The target is a metalloendopeptidase, or possibly a single domain of one, from the tongue sole Cynoglossus semilaevis. The site is made mostly of loops, with a few strand residues, and it mixes aromatic and aliphatic side chains with charged ones.

Target sequence: MIPVIILLMHWIATSPGGLSNAYPIGEAEDVIETIARVNEGLYNLIQEDILPNKNRNAAPCTETGCRWPMTGKNSFVPFTISDDYNDEQRKMIQDILRDFNRKTCVQFIERSSQRDYIQIFSGSGCWSYVGRIGGRQLLSLRKNGCLYTRVIQHEILHGLGFYHEHSRSDRDESVTINWENIIDDKERNFDKVNTINYNISYDYNSVMQYRNNAFSKNGLPTIVANDDPNRQLGAASSMSDSDYIRVNLLYQCTV

Starting minibinder, 64 residues: GLTAQEIMKYVHEQMSDNPRLAWWLEYLLGHNAENMAGMSSDEQIKYIDEQVKKAYEEDAAENQ

This is the structural model for those sequences.
């Protein structure tokens, strides 16, 4: 019985839709499932997709999450997109950056000579620094794994200074972490960060929110909403309205 | 020769003080994998050591 169950679960994960036609279609792979799968076996990342800034002499990354500086009413974020991507993939990334330009005062601009910029490239895995670190900073979107709107937006938000939602300093008011269900050596994925939360409520629908069973060793929930134990977490297909509002608040965009 | 995973492990061990450069070098080594074609493991290590040195030198110059 156990070997058959294991084979069916593996087959479901790799089948291109055949089994899903025989059973009710479950949800597509969520943001953290994609990132965890693509990033399996990678080194030197925290919370699966954050590259820590070990250089303490770089631009200060303090309590504000190392914002990109304001010039007038806008924060300009210079970027490059490496030659790794075909035209369609490059356009997808560009269109996502353009959404930030339309909806926030954060303005992604093609880098010319700016010292501080994000280089988007197809490295190993999906990952980013949190906020501006000074100089060229990498943001990895592996072309064969990371090119989903929700994943690209997730990593861009890291680059703008955002941590995972369950890492909020006030997260315990909104979610409970079931430490007993977490895979050994993955408990630090659930550490709090000393964030500034503004007057925004916890957003269960944020593209930065982990799923209920993220890093579960036994299939039981690792994160549960305090107000509704059946609330689905981590199902965002794209940035929520609250995600954009939080960008505008962090960057002090004009209302 | 060395497997891709052994190369990744070696690079990250040699560049443990700068994970950003380690990831960048791993990317470059993958794109230039033919430069190591036919090399023994010892030859690959020597080549990678040269690339590690080059990556640190270029990073230092870029930050000047």
């Amino acid at each position: 019985m156990i070997p058959v169950i294991i084979l069916l679960m593996h087959w479901i994960a790799t089948s291109p839709g055949g089994l899903s036609n025989a059973y009710p279609i479950g949800e597509a792979e969520d943001v953290i499932e994609t990132i965890a799968r693509v990033n399996e076996g990678l080194y030197n990342l925290i919370q699966e997709d954050i590259l820590p800034n070990k250089n303490r002499n770089a631009a200060p990354c303090t309590e504000t999450g190392c914002r990109w500086p304001m010039t007038g009413k806008n924060s300009f974020v210079p970027f490059t997109i490496s030659d790794d991507y075909n035209d369609e993939q490059r356009k997808m990334i560009q269109d996502i950056l353009r959404d930030f330009n339309r909806k926030t005062c954060v303005q992604f601009i093609e880098r010319s000579s700016q010292r501080d910029y994000i280089q988007i490239f197809s490295g190993s895995g999906c990952w980013s620094y949190v906020g501006r670190i000074g100089g060229r900073q990498l943001l990895s979107l592996r072309k064969n794994g990371c090119l989903y709107t929700r994943v690209i937006q997730h990593e861009i938000l890291h680059g703008l200074g955002f941590y995972h939602e369950h890492s909020r300093s006030d997260r315990d008011e909104s979610v409970t972490i079931n430490w007993e269900n977490i895979i050994d050596d993955k408990e630090r994925n659930f550490d709090k960060v000393n964030t500034i939360n503004y007057n925004i409520s916890y957003d269960y629908n944020s593209v930065m929110q982990y799923r209920n069973n993220a890093f579960s060793k036994n299939g039981l929930p690792t994160i549960v909403a305090n107000d509704d134990p059946n609330r689905q977490l981590g199902a965002a297909s794209s940035m929520s309205d609250s995600d954009y509002i939080r960008v505008n608040l962090l960057y002090q965009c004009t209302v | 020769g060395l497997t891709a995973q052994e190369i990744m492990k070696y690079v990250h061990e040699q560049m443990s003080d700068n994970p950003r450069l380690a990831w960048w070098l791993e990317y470059l080594l993958g794109h230039n994998a033919e430069n190591m074609a036919g090399m023994s493991s010892d030859e690959q290590i020597k080549y990678i050591d040269e690339q590690v040195k080059k990556a640190y030198e270029e990073d230092a110059a870029e930050n000047q």

All structures and binding effects described here are predicted by computation, and none has been measured.

The binder's second helix makes most of the contacts, running from target Asn44 and Lys54, past Trp127 and Phe121, to Asp84. Its first helix leans on target Leu42 and Tyr43, and its third reaches target Arg136. Each mutant is made from, and compared with, the best design so far, called the incumbent.

What does Trp24Tyr do in the second helix? Predicted binding is weaker. The tryptophan rests against target Gln119, Phe121 and Leu138, whereas the tyrosine mutant cannot be placed reliably. With no new contacts to inspect, the cause stays open, and Trp24 is kept.

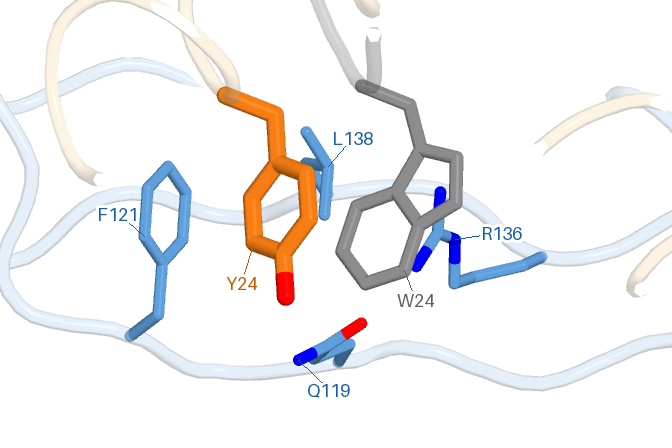
Trp24Tyr beside target Gln119, Phe121, Arg136 and Leu138, with the old side chain in gray, the new one in orange and target residues in blue. The close-ups each come from a single predicted structure, whose polar contacts are dashed; the text counts only contacts that most of the models share.

Does Asn63Gln, near the end of the third helix, matter? Predicted binding is essentially unchanged. Neither amide makes lasting contact with the target, so an extra methylene presumably has little to act on. The incumbent stays.

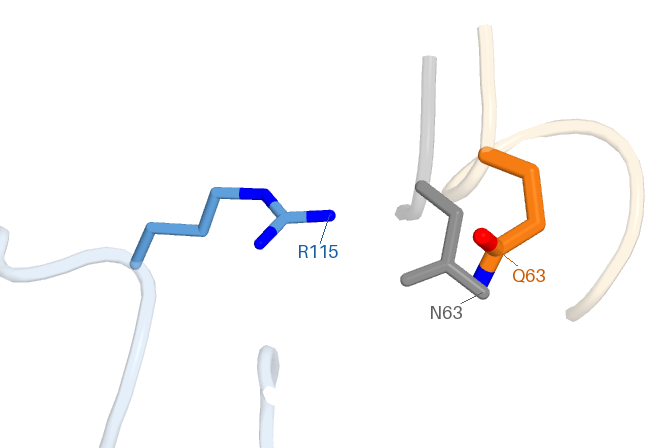
Asn63Gln, shown with target Arg115.

What about Asp17Glu, in the loop before the second helix? The predicted effect is negative, and the mutation is dropped. Asp17 only grazes target Lys54, and with glutamate the binder's position becomes uncertain. The charge is the same, and so faint a contact does not explain the result.

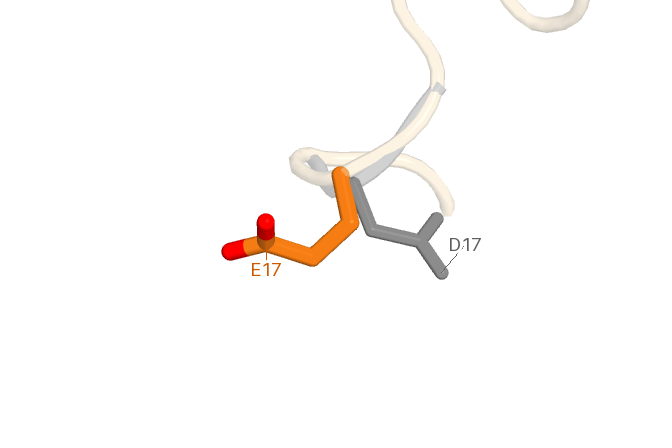
Asp17Glu laid onto the earlier design's pose, with no target residue close enough to draw.

How does Trp23Tyr fare in the middle of the second helix? Predicted binding is far stronger. The tryptophan sits among target Leu42, Tyr43, Leu51, Ser124 and Trp127. Tyrosine keeps most of that packing and adds a hydrogen bond to the backbone of target Tyr43, although binder His12 loses its hydrogen bond to target Asn44. A smaller ring tipped with a hydroxyl seems to suit this largely hydrophobic patch with polar backbone at its edge. This mutant becomes the incumbent.

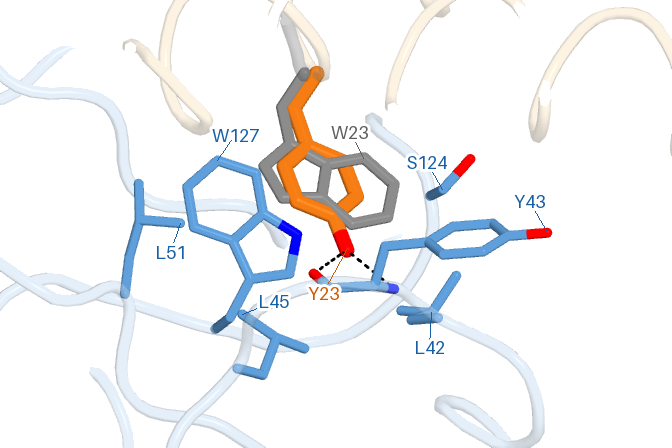
Trp23Tyr among target Leu42, Tyr43, Leu51, Ser124 and Trp127.

What happens with Gln5Arg/Tyr27Phe? The pair is computed to be strongly unfavorable and is set aside. In the first helix, Gln5 brushes target Tyr43, while arginine finds no steady partner. In the second, Phe27 still lies against target Asp84, Phe121 and Ser122, but it lacks the hydroxyl that hydrogen-bonds to Asp84. That loss is a plausible cause, though the two mutations cannot be separated here.

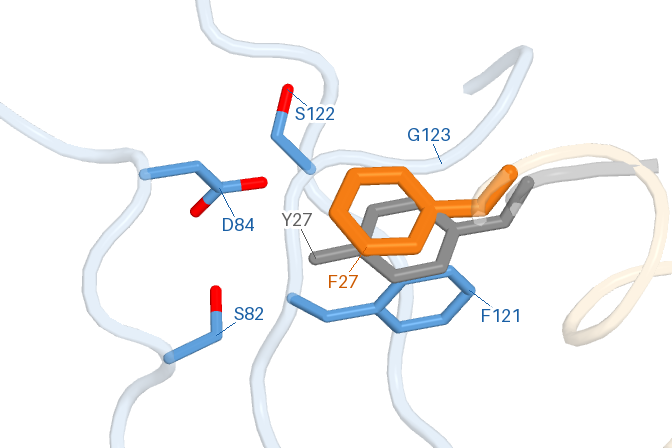
Tyr27Phe beside target Asp84, Phe121 and Ser122.

And Tyr27Gln on its own? Predicted binding is greatly reduced, and no dependable complex emerges. Glutamine can donate a hydrogen bond, but it is shorter than tyrosine and has no ring to lay against target Phe121. Together with the previous mutant, this suggests that position 27 needs both ring and hydroxyl. Tyr27 remains.

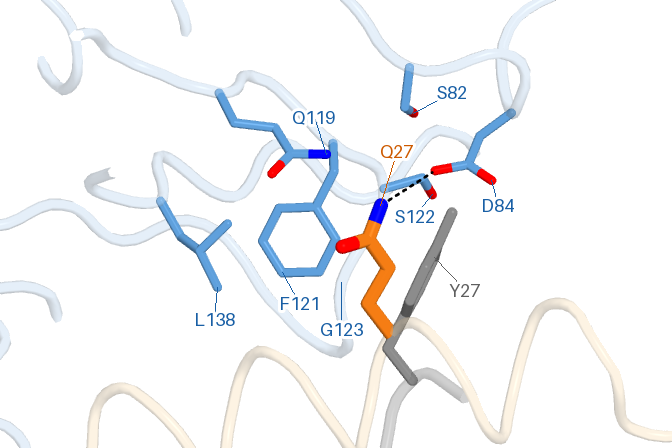
Tyr27Gln with target Asp84, Gln119, Phe121 and Ser122.

How do the neighboring mutations Tyr23Ile/Trp24Asn play out? The predicted effect is strongly negative. The incumbent uses Tyr23 to reach the target's Tyr43 backbone and Trp24 to cover target Phe121 and Leu138, while the mutant has no well-defined placement. Removing adjacent aromatics probably costs much packing, and asparagine is also a poor helix former. Neither mutation is kept.

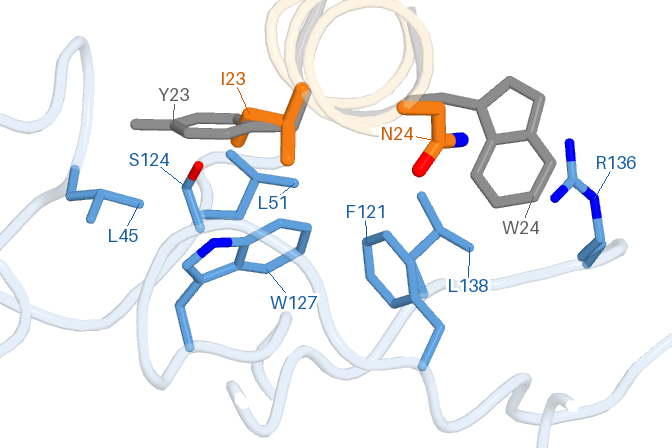
Tyr23Ile/Trp24Asn laid onto the earlier design's pose, near target Leu51, Phe121, Trp127 and Leu138.

What comes of Arg20Gln/Gly30Glu, toward opposite ends of the second helix? Predicted binding is improved. Arg20 touches target Leu51, Tyr129 and Leu138, but holds its positive charge close to target Arg136. Neutral Gln20 fits against target Tyr129, Gln137 and Leu138 and hydrogen-bonds to the backbone of Arg136 and Leu138. Meanwhile, Glu30 forms a salt bridge with target Arg142, where glycine has no steady contact. Both changes make sense beside arginines, and either could account for the gain. Both enter the incumbent.

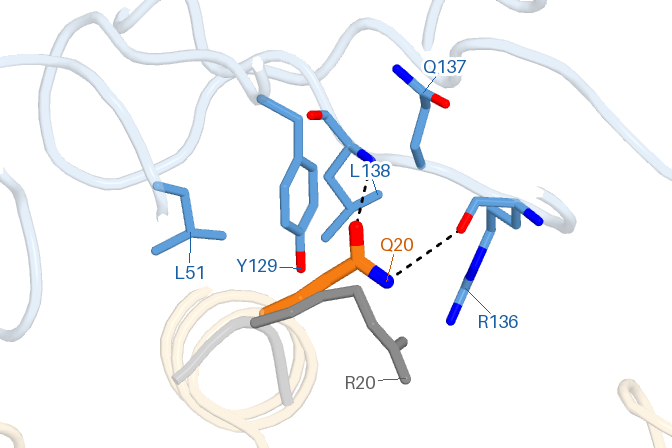
Arg20Gln beside target Tyr129, Arg136, Gln137 and Leu138.

What is the effect of Tyr23Ile/Glu26Gly? Predicted binding is much weaker, so the incumbent stands. The pair removes Tyr23's ring and backbone hydrogen bond along with the Glu26 side chain that bonds to target Ser124, and the resulting complex is too uncertain to read. Glycine may also loosen the helix. Ile23 again comes with a second mutation, so its own share is unknown.

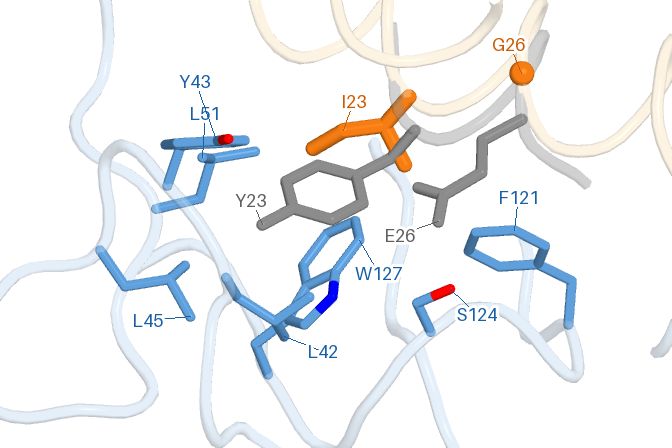
Tyr23Ile/Glu26Gly with target Tyr43, Leu51, Ser124 and Trp127.

Where does the single mutation Tyr23Leu land? It is computed to be unfavorable. Leucine still contacts target Leu51 and Trp127, but gives up target Ser124 and the hydrogen bond to the Tyr43 backbone. Binder Met8 also loses its contact with target Tyr43. Hydrophobic bulk appears to do only part of the job here, and tyrosine is retained.

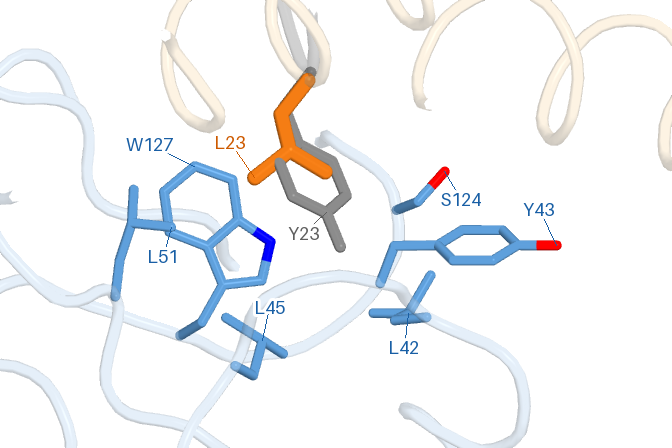
Tyr23Leu among target Leu42, Tyr43, Leu51, Ser124 and Trp127.

What does Met8Phe/Lys9Leu do in the first helix? Predicted binding is sharply reduced, and the pair is discarded. In the incumbent, Met8 lies against target Tyr43 and Lys9 just reaches it. The mutant gives no trustworthy arrangement. A rigid ring may fit poorly where flexible methionine sits, or the lost lysine may matter, but the contacts cannot decide.

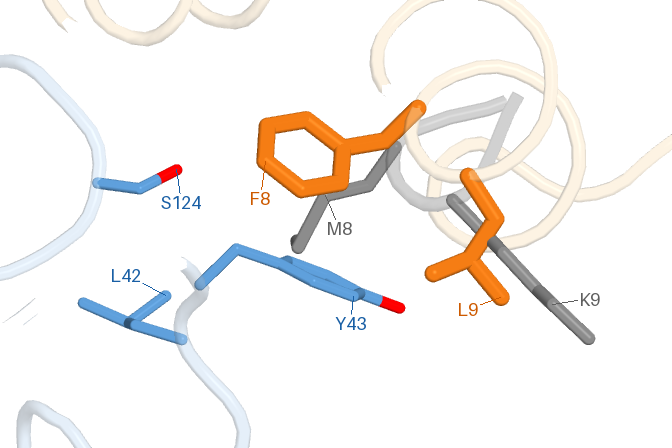
Met8Phe/Lys9Leu laid onto the earlier design's pose, near target Leu42, Tyr43 and Ser124.

How does Trp24Tyr/Glu30Gln compare? Predicted binding is about the same, and the incumbent is kept. Tyr24 holds on to target Phe121 and Leu138 but not Gln119, and Gln30 loses the salt bridge to target Arg142. That bridge therefore looks dispensable, at least in this pairing. Trp24Tyr alone is unfavorable in the starting design, so its effect may depend on the residues around it.

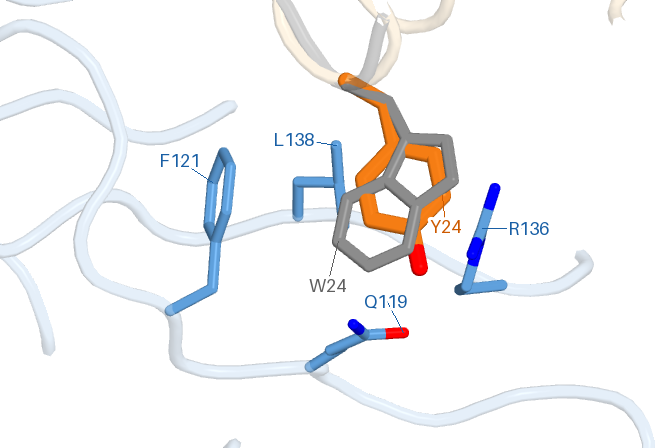
Trp24Tyr with target Gln119, Phe121, Arg136 and Leu138.

What follows from Lys9Arg/His12Ser? The predicted effect is strongly negative, and neither mutation is carried forward. Both first-helix positions face target Tyr43, with His12 pressed against it and Lys9 at the fringe. The mutant cannot be positioned with confidence. Since arginine preserves the charge, losing the histidine ring is the likelier cause, though that is not tested alone.

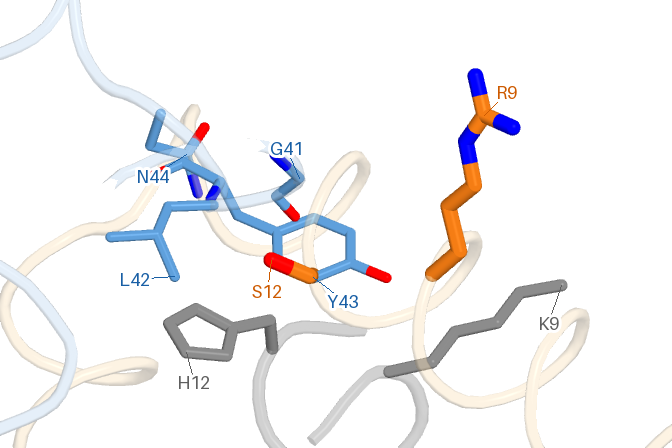
Lys9Arg/His12Ser laid onto the earlier design's pose, beside target Gly41, Leu42, Tyr43 and Asn44.

And His12Leu/Glu62Ala, spanning the first and third helices? This pair is computed to be highly unfavorable, leaving the incumbent in place. It replaces the ring that meets target Tyr43 and removes the carboxylate that pairs with target Arg136. No reliable binding mode results, and either loss could be responsible.

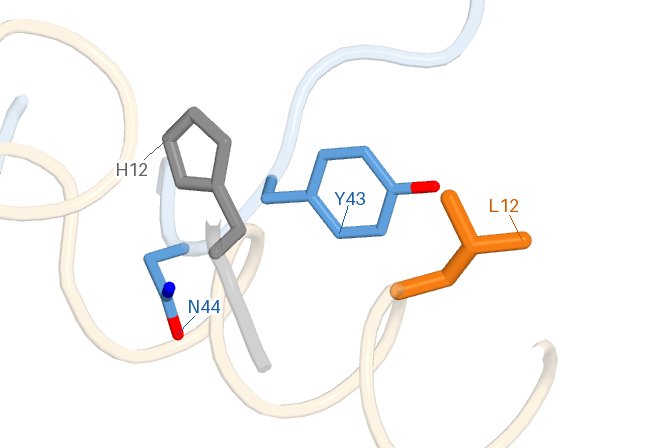
His12Leu beside target Tyr43 and Asn44.

What happens with Trp24Gln/His31Lys in the second helix? Predicted binding is stronger. Gln24 trades tryptophan's packing against target Gln119, Phe121 and Leu138 for a hydrogen bond to target Arg136. Where His31 hydrogen-bonds to target Asp84, Lys31 forms salt bridges with Asp83 and Asp84. A long, positively charged side chain is a natural match for that acidic loop, but the pair does not reveal whether Gln24 helps or is merely tolerated. Both mutations are kept.

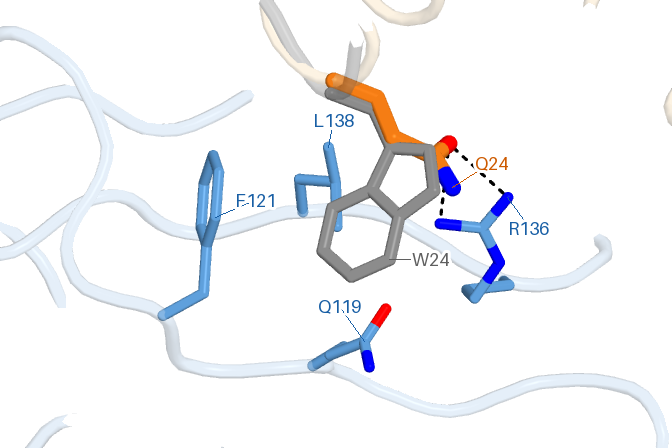
Trp24Gln with target Gln119, Phe121, Arg136 and Leu138.

That mutant is the best design overall. It differs from the start by Arg20Gln/Trp23Tyr/Trp24Gln/Gly30Glu/His31Lys, its predicted binding is far stronger, and its interface is modelled with confidence.

Final sequence: GLTAQEIMKYVHEQMSDNPQLAYQLEYLLEKNAENMAGMSSDEQIKYIDEQVKKAYEEDAAENQ

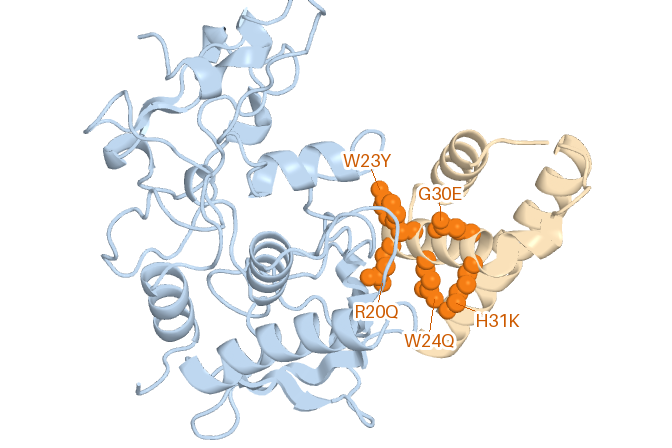
The whole final complex, with the target in pale blue, the binder in pale orange and the side chains that differ from the start as orange spheres.

For this target, the predictions favor a helix anchored by tyrosines at binder positions 23 and 27, each combining ring packing with a hydrogen bond. Tyr23 sits against target Leu51 and Trp127 and bonds to the Tyr43 backbone, while Tyr27 lies on target Phe121 and bonds to Asp84. These preferences are the best supported, because single mutations test them.

Around that core, the predictions favor polar side chains matched to the nearby target surface: neutral Gln20 for the backbone near target Arg136, Glu26 for Ser124, Lys31 for Asp83 and Asp84, and Glu62 for Arg136. In the first helix, they favor keeping Met8 and His12 against target Tyr43. All of this rests on paired mutations. Binder Glu30 suits target Arg142 but appears optional, and position 24 can hold an aromatic or glutamine, depending on the accompanying residues.

The computed results argue against tryptophan or an aliphatic residue at 23, against giving up the ring or hydroxyl at 27, and against disturbing the first helix where it meets target Tyr43. They also disfavor glutamate at 17, for no evident reason, and, more tentatively, a positive charge at 20 beside target Arg136.